Side-chain changes in a minibinder against a corrinoid protein

The target was the B12-binding domain of the trimethylamine corrinoid protein from Methanosarcina barkeri.

Target sequence: LGTVAIGTIEGDIHSIGKDIVASMLNIAGFKVVDLGRDVPINTFVEKVKELKPQVVASSALMTTTMVNQIQIEEQLKEAGVRDQVKTMVGGAPVTQDWADKIGADIYGESANDAVAKVKAALNV

Starting binder sequence: PLSRRERIRQAMRLVRRLMPELRQDIRDVIEEIRDAIEYGEMSGEELAEKFEELEQDFRELRMLYEFMRFLKEMLRQA

Computed backbone of the complex, before any changes:
Amino acid sequence: LGTVAIGTIEGDIHSIGKDIVASMLNIAGFKVVDLGRDVPINTFVEKVKELKPQVVASSALMTTTMVNQIQIEEQLKEAGVRDQVKTMVGGAPVTQDWADKIGADIYGESANDAVAKVKAALNV
Amino acid sequence: PLSRRERIRQAMRLVRRLMPELRQDIRDVIEEIRDAIEYGEMSGEELAEKFEELEQDFRELRMLYEFMRFLKEMLRQA
Repeated sequence: LGTVAIGTIEGDIHSIGKDIVASMLNIAGFKVVDLGRDVPINTFVEKVKELKPQVVASSALMTTTMVNQIQIEEQLKEAGVRDQVKTMVGGAPVTQDWADKIGADIYGESANDAVAKVKAALNV
Repeated sequence: PLSRRERIRQAMRLVRRLMPELRQDIRDVIEEIRDAIEYGEMSGEELAEKFEELEQDFRELRMLYEFMRFLKEMLRQA
């Protein structure tokens, strides 16, 4: 169905929500590349270049770490690859308004919501 | 490639591994908070950070419990 790279953003060691989303995407038939937790911002960009995934997803569980999701958007633009990938954001403090504000393509409110929205975004 | 049932079982094995680890993390954080209160060794800001960590851990524990229930239902239907 497509490739999704997913990780918990730099500064954040919480991984359960991301693991659940990754598991649900895998069950749905996506190829999931799990980057782990406390993932450097530039690693998200490097993996987009390397893997050319359809979706790159970041999870942030604290208000202090969710600001780093802005840097993923900015660094993808700086690397010239932003248009090649859909970005997805999630995590307890993350909202649809936040996703809109930073320019993310997909807000995953829950694991089921994330799977449904990824399918919709990729028209699968 | 793994079948849908095998992918569900894989997810269930992950939950079974993560659940005890998370429970231990919760116990560890609780112990740190107790020690900080008893001995006064943590700043108010550090203590607040520990309570936030504990709150997130309980939220994650609930997520794992609910996910396991969901996986069991999915497996029954597969």

All structures and effects on binding were predicted computationally, and none was measured.

The first trial, A11V/F70L/L71W, was predicted to impair binding severely. Originally, binder F70 lay against target M24, A11 grazed target S23 and I27, and L71 also brushed I27. The variant could not be placed reliably on the target. Larger side chains at 11 and 71 may have crowded the target helix, and the starting design remained the baseline.

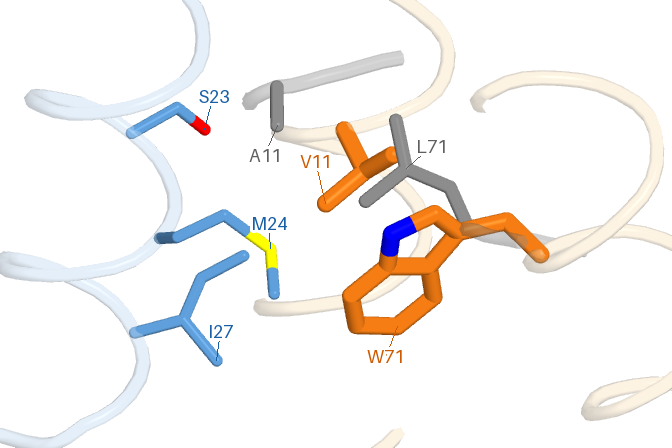
Binder changes A11V/L71W near target S23, M24 and I27, with old side chains in gray, new ones in orange and target residues in blue. In every panel, a dashed line is a polar contact in that particular model; the text counts only contacts that most of the models share.

E52I/Q56S/L64F/F70R reduced predicted binding and was discarded. Binder S56 replaced packing against target H14 with a hydrogen bond, while R70 left target M24 and bonded to N112. Binder F64 met target I16 as leucine had, and position 52 made no stable contact. The new polar interactions may not have repaid the lost packing.

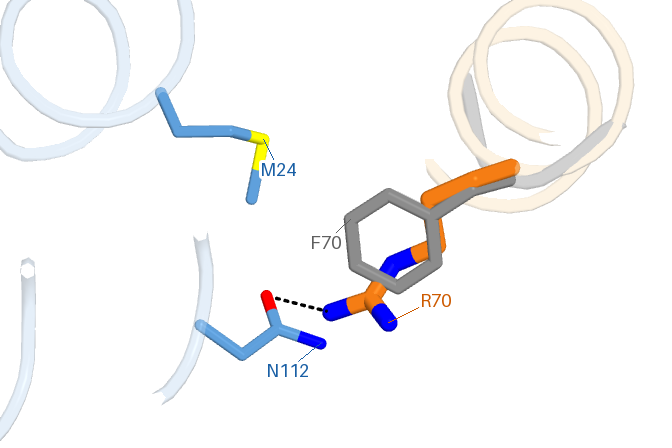
F70R beside target M24 and N112.

With I8L/E52F/L71I, the modelled interface deteriorated, so the baseline stood. Binder L8 still rested on target I27, but position 71 lost its light contact there, and F52 only skimmed target L61. Elsewhere, binder L22 reached target I16, and binder E53 and D57 engaged target H14 in place of E60. These added contacts did not amount to a better predicted fit.

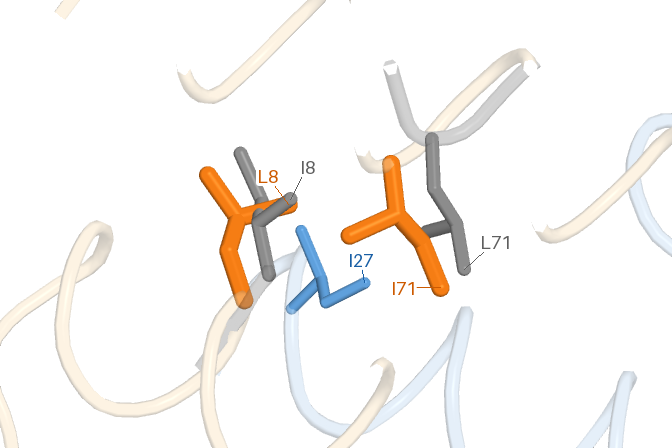
I8L/L71I around target I27.

E55A/D57N/F70Q was predicted to stabilize the complex and became the baseline. Binder Q70 preserved the packing against target M24 and added a hydrogen bond to target N112. Glutamine offers both methylene groups and an amide, which plausibly suited this mixed surface, where arginine had made only the polar contact. Binder position 55 stayed off the target and 57 still grazed target H14, although removing their negative charges may also have contributed.

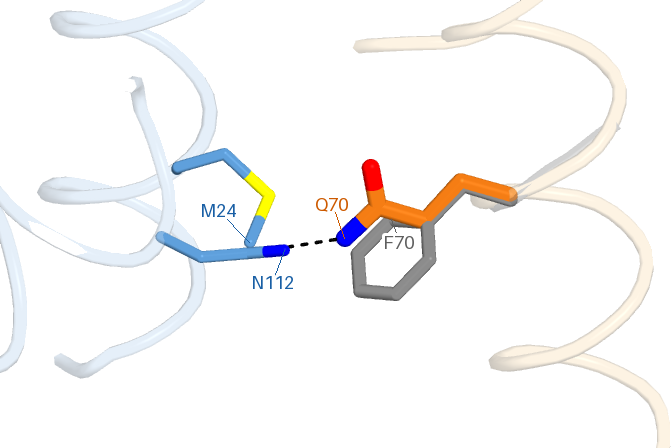
F70Q with target M24 and N112.

Predicted binding was essentially unchanged by R4Y/L14Y/A48G/Q56L, which was not kept. Binder Y14 turned a glancing contact with target D19 into packing and a hydrogen bond, Y4 retained the contact with target I27, and position 48 remained outside the interface. Target H14 lost its contact with binder position 56 but gained hydrogen bonds from binder N57 and E60. Gains and losses may have cancelled.

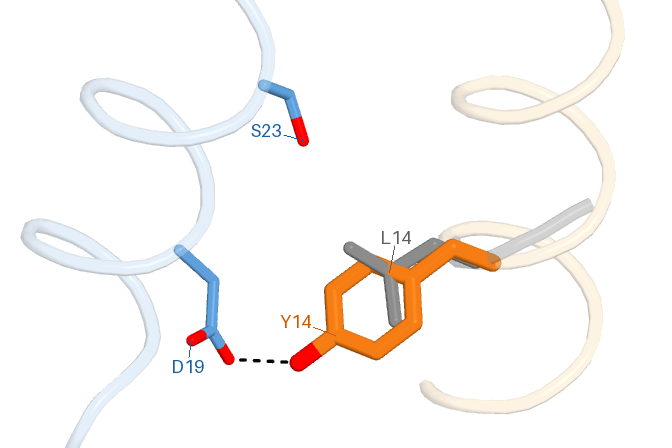
L14Y near target D19 and S23.

R4Y/G40F/Q56L also left predicted binding about the same and was set aside. Binder Y4 and L56 took over the existing contacts with target I27 and H14, respectively, and the loop residue F40 found no partner. Binder E60 stopped packing against target H14, with no evident net cost.

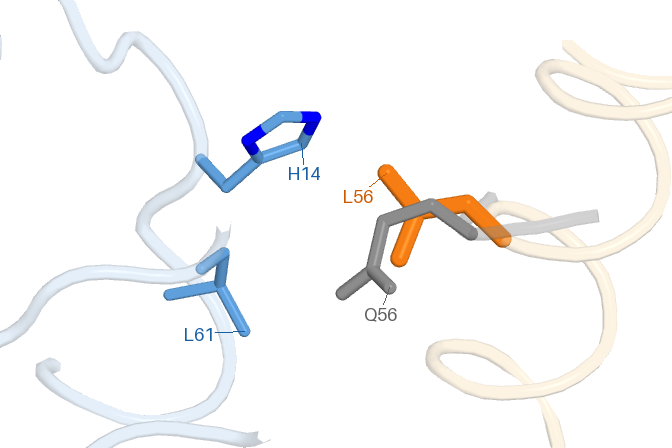
Q56L beside target H14 and L61.

The Q10N/E60Q/M63F variant was predicted to bind worse and was dropped. Binder N10, a methylene shorter than glutamine, lost the hydrogen bond to target N26. Binder M63 had fitted against target I20, whereas the more rigid phenylalanine only brushed I16 and I20. Binder Q60 kept its packing against target H14 and I16, so the other changes offered the likelier explanation.

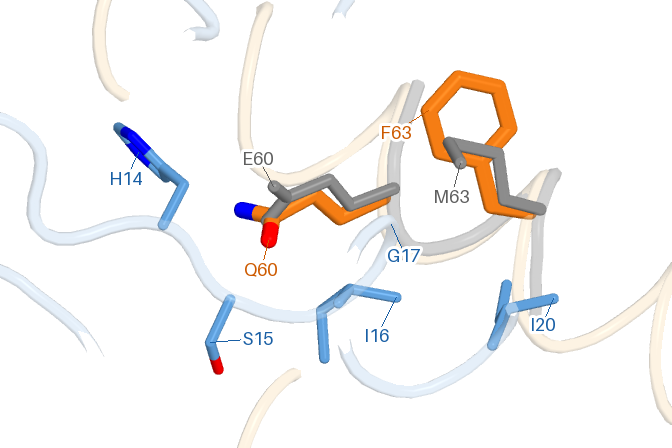
E60Q/M63F with target H14, I16, I20 and neighbouring residues.

L22Q/Q56L/R59L improved predicted binding and was carried forward. Where binder Q56 had met only target H14, leucine also reached the nonpolar target loop residues L61 and M62. Binder Q22 and L59 made new, light contacts with target I16 and A92, respectively. Binder E60 gained packing against target L61 and a hydrogen bond to the backbone of target I16. Because Q56L had appeared twice without net benefit, any advantage from this hydrophobic patch probably depended on the accompanying changes.

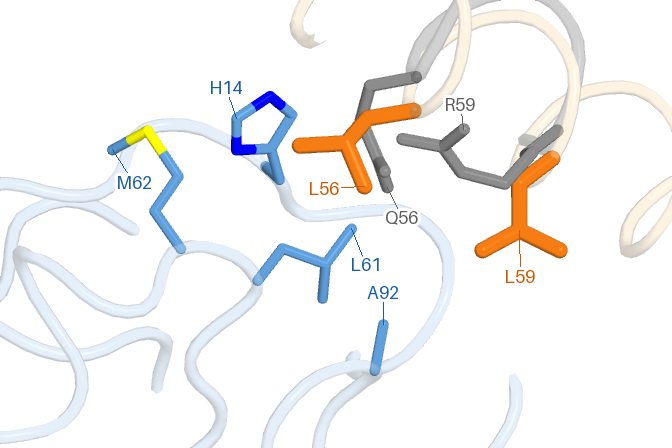
Q56L/R59L among target H14, L61, M62 and A92.

The modelled interface improved with P1S/M12I/A48G/Y65I, and these changes entered the baseline. None of the positions held a stable contact with the target before or after, so the contacts did not explain the gain.

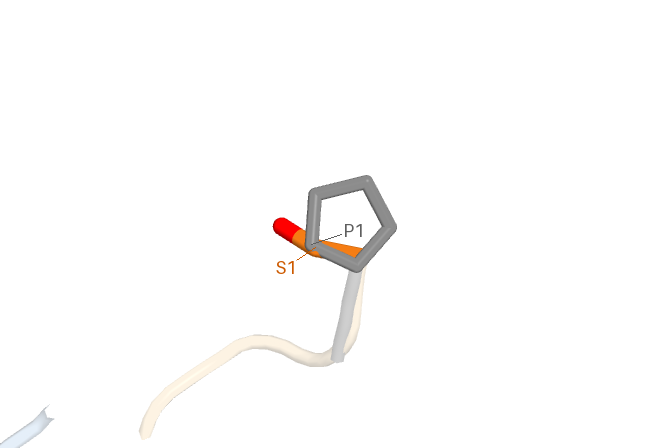
P1S, with no target residue near enough to show.

E21Q/G48A/N57T had no appreciable effect on predicted binding and was not retained. The changed residues stayed clear of the target. Elsewhere, binder L18 gained packing against target I16 and D19, and binder E60 bonded to the backbone of target S15, perhaps offsetting the loss of the bond between binder Q70 and target N112.

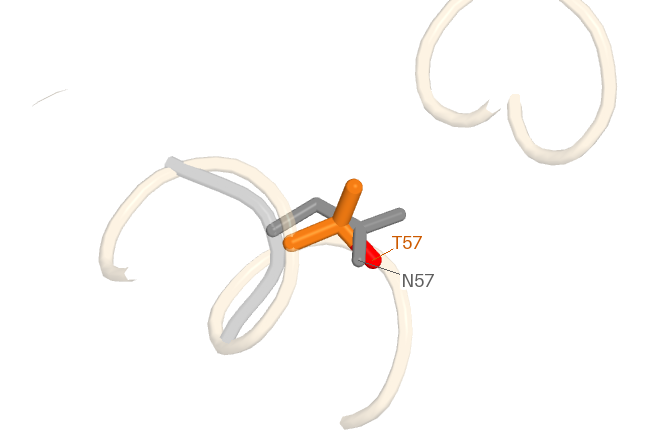
N57T, with no target residue within drawing range.

R7L/L56F/E60K was predicted to destabilize the complex greatly and was rejected. Binder L7 still lay against target N26 and I27 but could not reproduce arginine's hydrogen bond to the N26 backbone. Binder K60 lost both the packing against target L61 and the bond to the I16 backbone, consistent with lysine's inability to accept a hydrogen bond from a backbone amide. Binder F56 kept target L61 but exchanged M62 for H14. Binder Q10 also lost its bond to target N26, and binder M74 its contact with target I27. With both helices affected, no single change could be blamed.

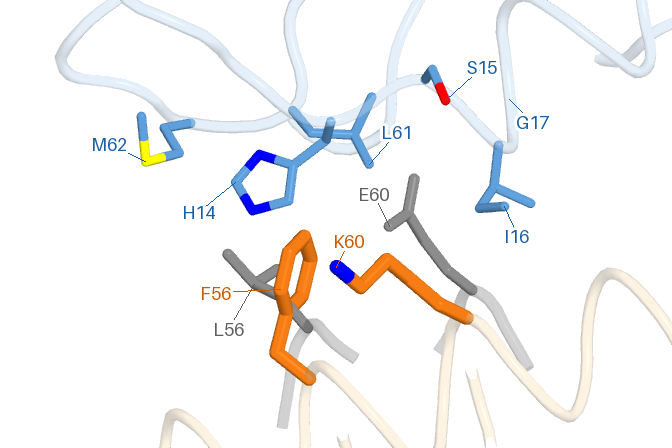
E60K/L56F near target H14 to G17, L61 and M62.

After E41G/M42F/N57T, predicted binding was much as before, and the baseline was kept. Neither the old nor the new side chains engaged the target. As in the earlier trial containing N57T, a bond from binder E60 to the target S15 backbone appeared while that from binder Q70 to target N112 disappeared, suggesting a roughly even exchange.

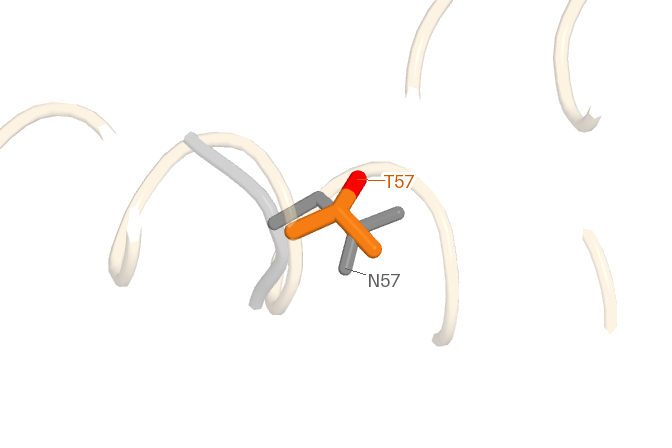
N57T on the binder, too far from target residues for any to be shown.

F51Y/L56M/F58Y was predicted to impair binding and was not adopted. Binder M56 held on to target L61 but lost M62, while positions 51 and 58 remained out of contact. Binder L18 gained target D19, but binder R4 left target I27 and E60 lost its bond to the target I16 backbone. Branched leucine may have fitted the loop patch better than methionine, although that change was not tested alone.

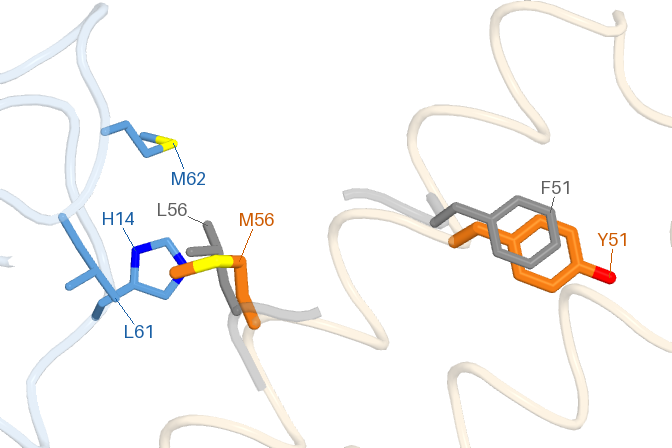
L56M/F51Y with target H14, L61 and M62.

Predicted binding was sharply reduced by A11Y/E60Y/L71Y, leaving the baseline in place. No dependable bound arrangement emerged, so the new contacts were unknown. Tyrosine at binder position 60 may have disrupted glutamate's interactions with target H14, I16 and L61. As in the first trial, binder positions 11 and 71 had been enlarged together, again suggesting crowding near target I27.

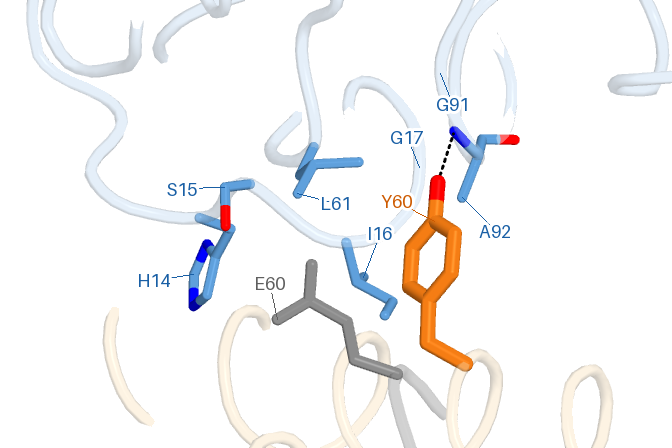
E60Y amid target H14 to G17, L61, G91 and A92.

R9E/K50Q/E52T slightly improved predicted binding and gave a new baseline. None of these positions contacted the target consistently in either form. New hydrogen bonds joined binder E53 to target H14 and binder E60 to the target S15 backbone, so the small benefit may have been indirect.

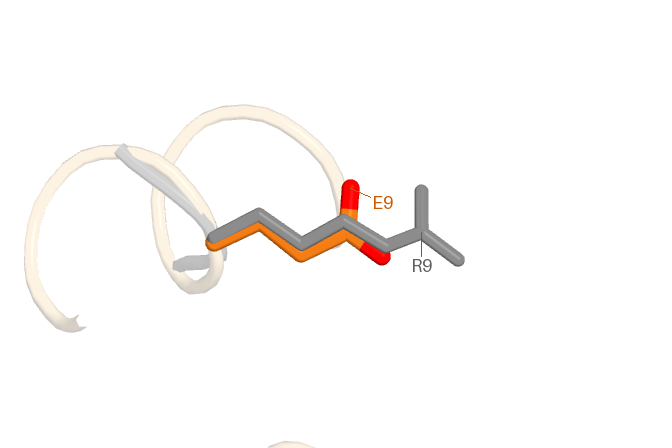
R9E, with no target residue close enough to draw.

A36G/Q50E/L59F left predicted binding effectively unchanged and was not carried forward. Binder F59 settled against target L61 and A92, which leucine had only grazed, and binder M63 gained contact with target I16. Positions 36 and 50 stayed away from the target. Either the extra packing added little or it was offset, perhaps by placing a flexible glycine in a helix.

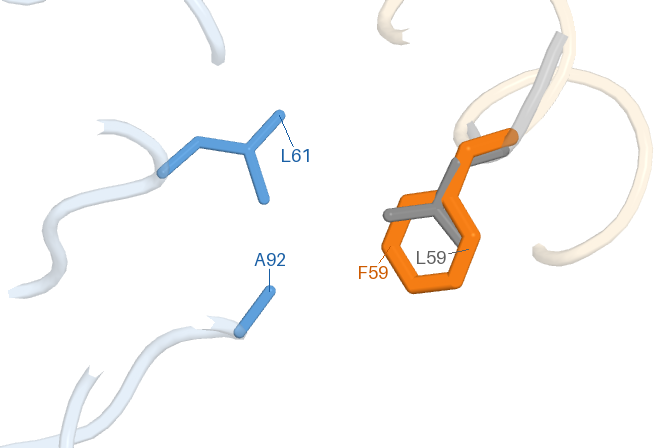
L59F beside target L61 and A92.

The best design overall combined E55A/D57N/F70Q, L22Q/Q56L/R59L, P1S/M12I/A48G/Y65I and R9E/K50Q/E52T. It was predicted to bind far better than the starting design, with a confidently modelled interface.

Final binder sequence: SLSRRERIEQAIRLVRRLMPEQRQDIRDVIEEIRDAIEYGEMSGEELGEQFTELALNFLELRMLIEFMRQLKEMLRQA

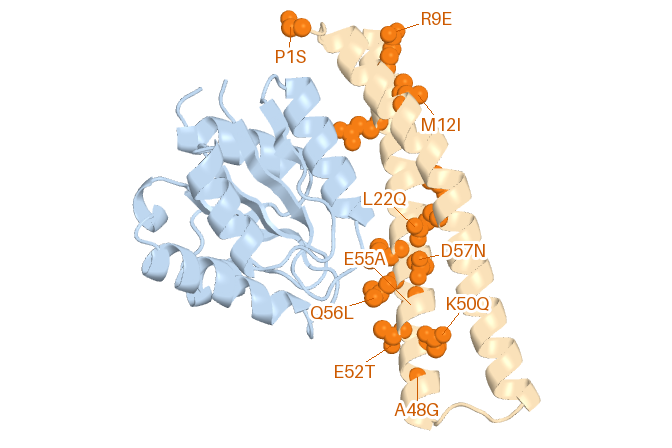
The final complex, with the target in pale blue, the binder in pale orange and side chains that differ from the start as orange spheres.

Taken together, the predictions favored nonpolar coverage of the target helix, with polar contacts around it. Binder I8, L18, M63, L64, F67 and M74 covered target I16, I20, M24 and I27, while the long polar side chains of binder R7 and Q10 bonded to target N26. Glutamate was favored at binder position 60, where it bonded to the backbone of target S15 and I16, with binder E53 engaging target H14 nearby. Leucine at binder position 56 suited target L61 and M62 when accompanied by Q22 and L59. Glutamine was the preferred residue at binder position 70, although its bond to target N112 could be traded for other contacts.

The predictions disfavored combinations that enlarged binder positions 11 and 71 together, removed the hydrogen bonds from 7 or 10, replaced E60, or drew position 56 away from target M62. Added aromatic contacts at binder positions 14 and 59 came with no net predicted gain. Since every trial combined several changes, these preferences for individual positions remained inferences.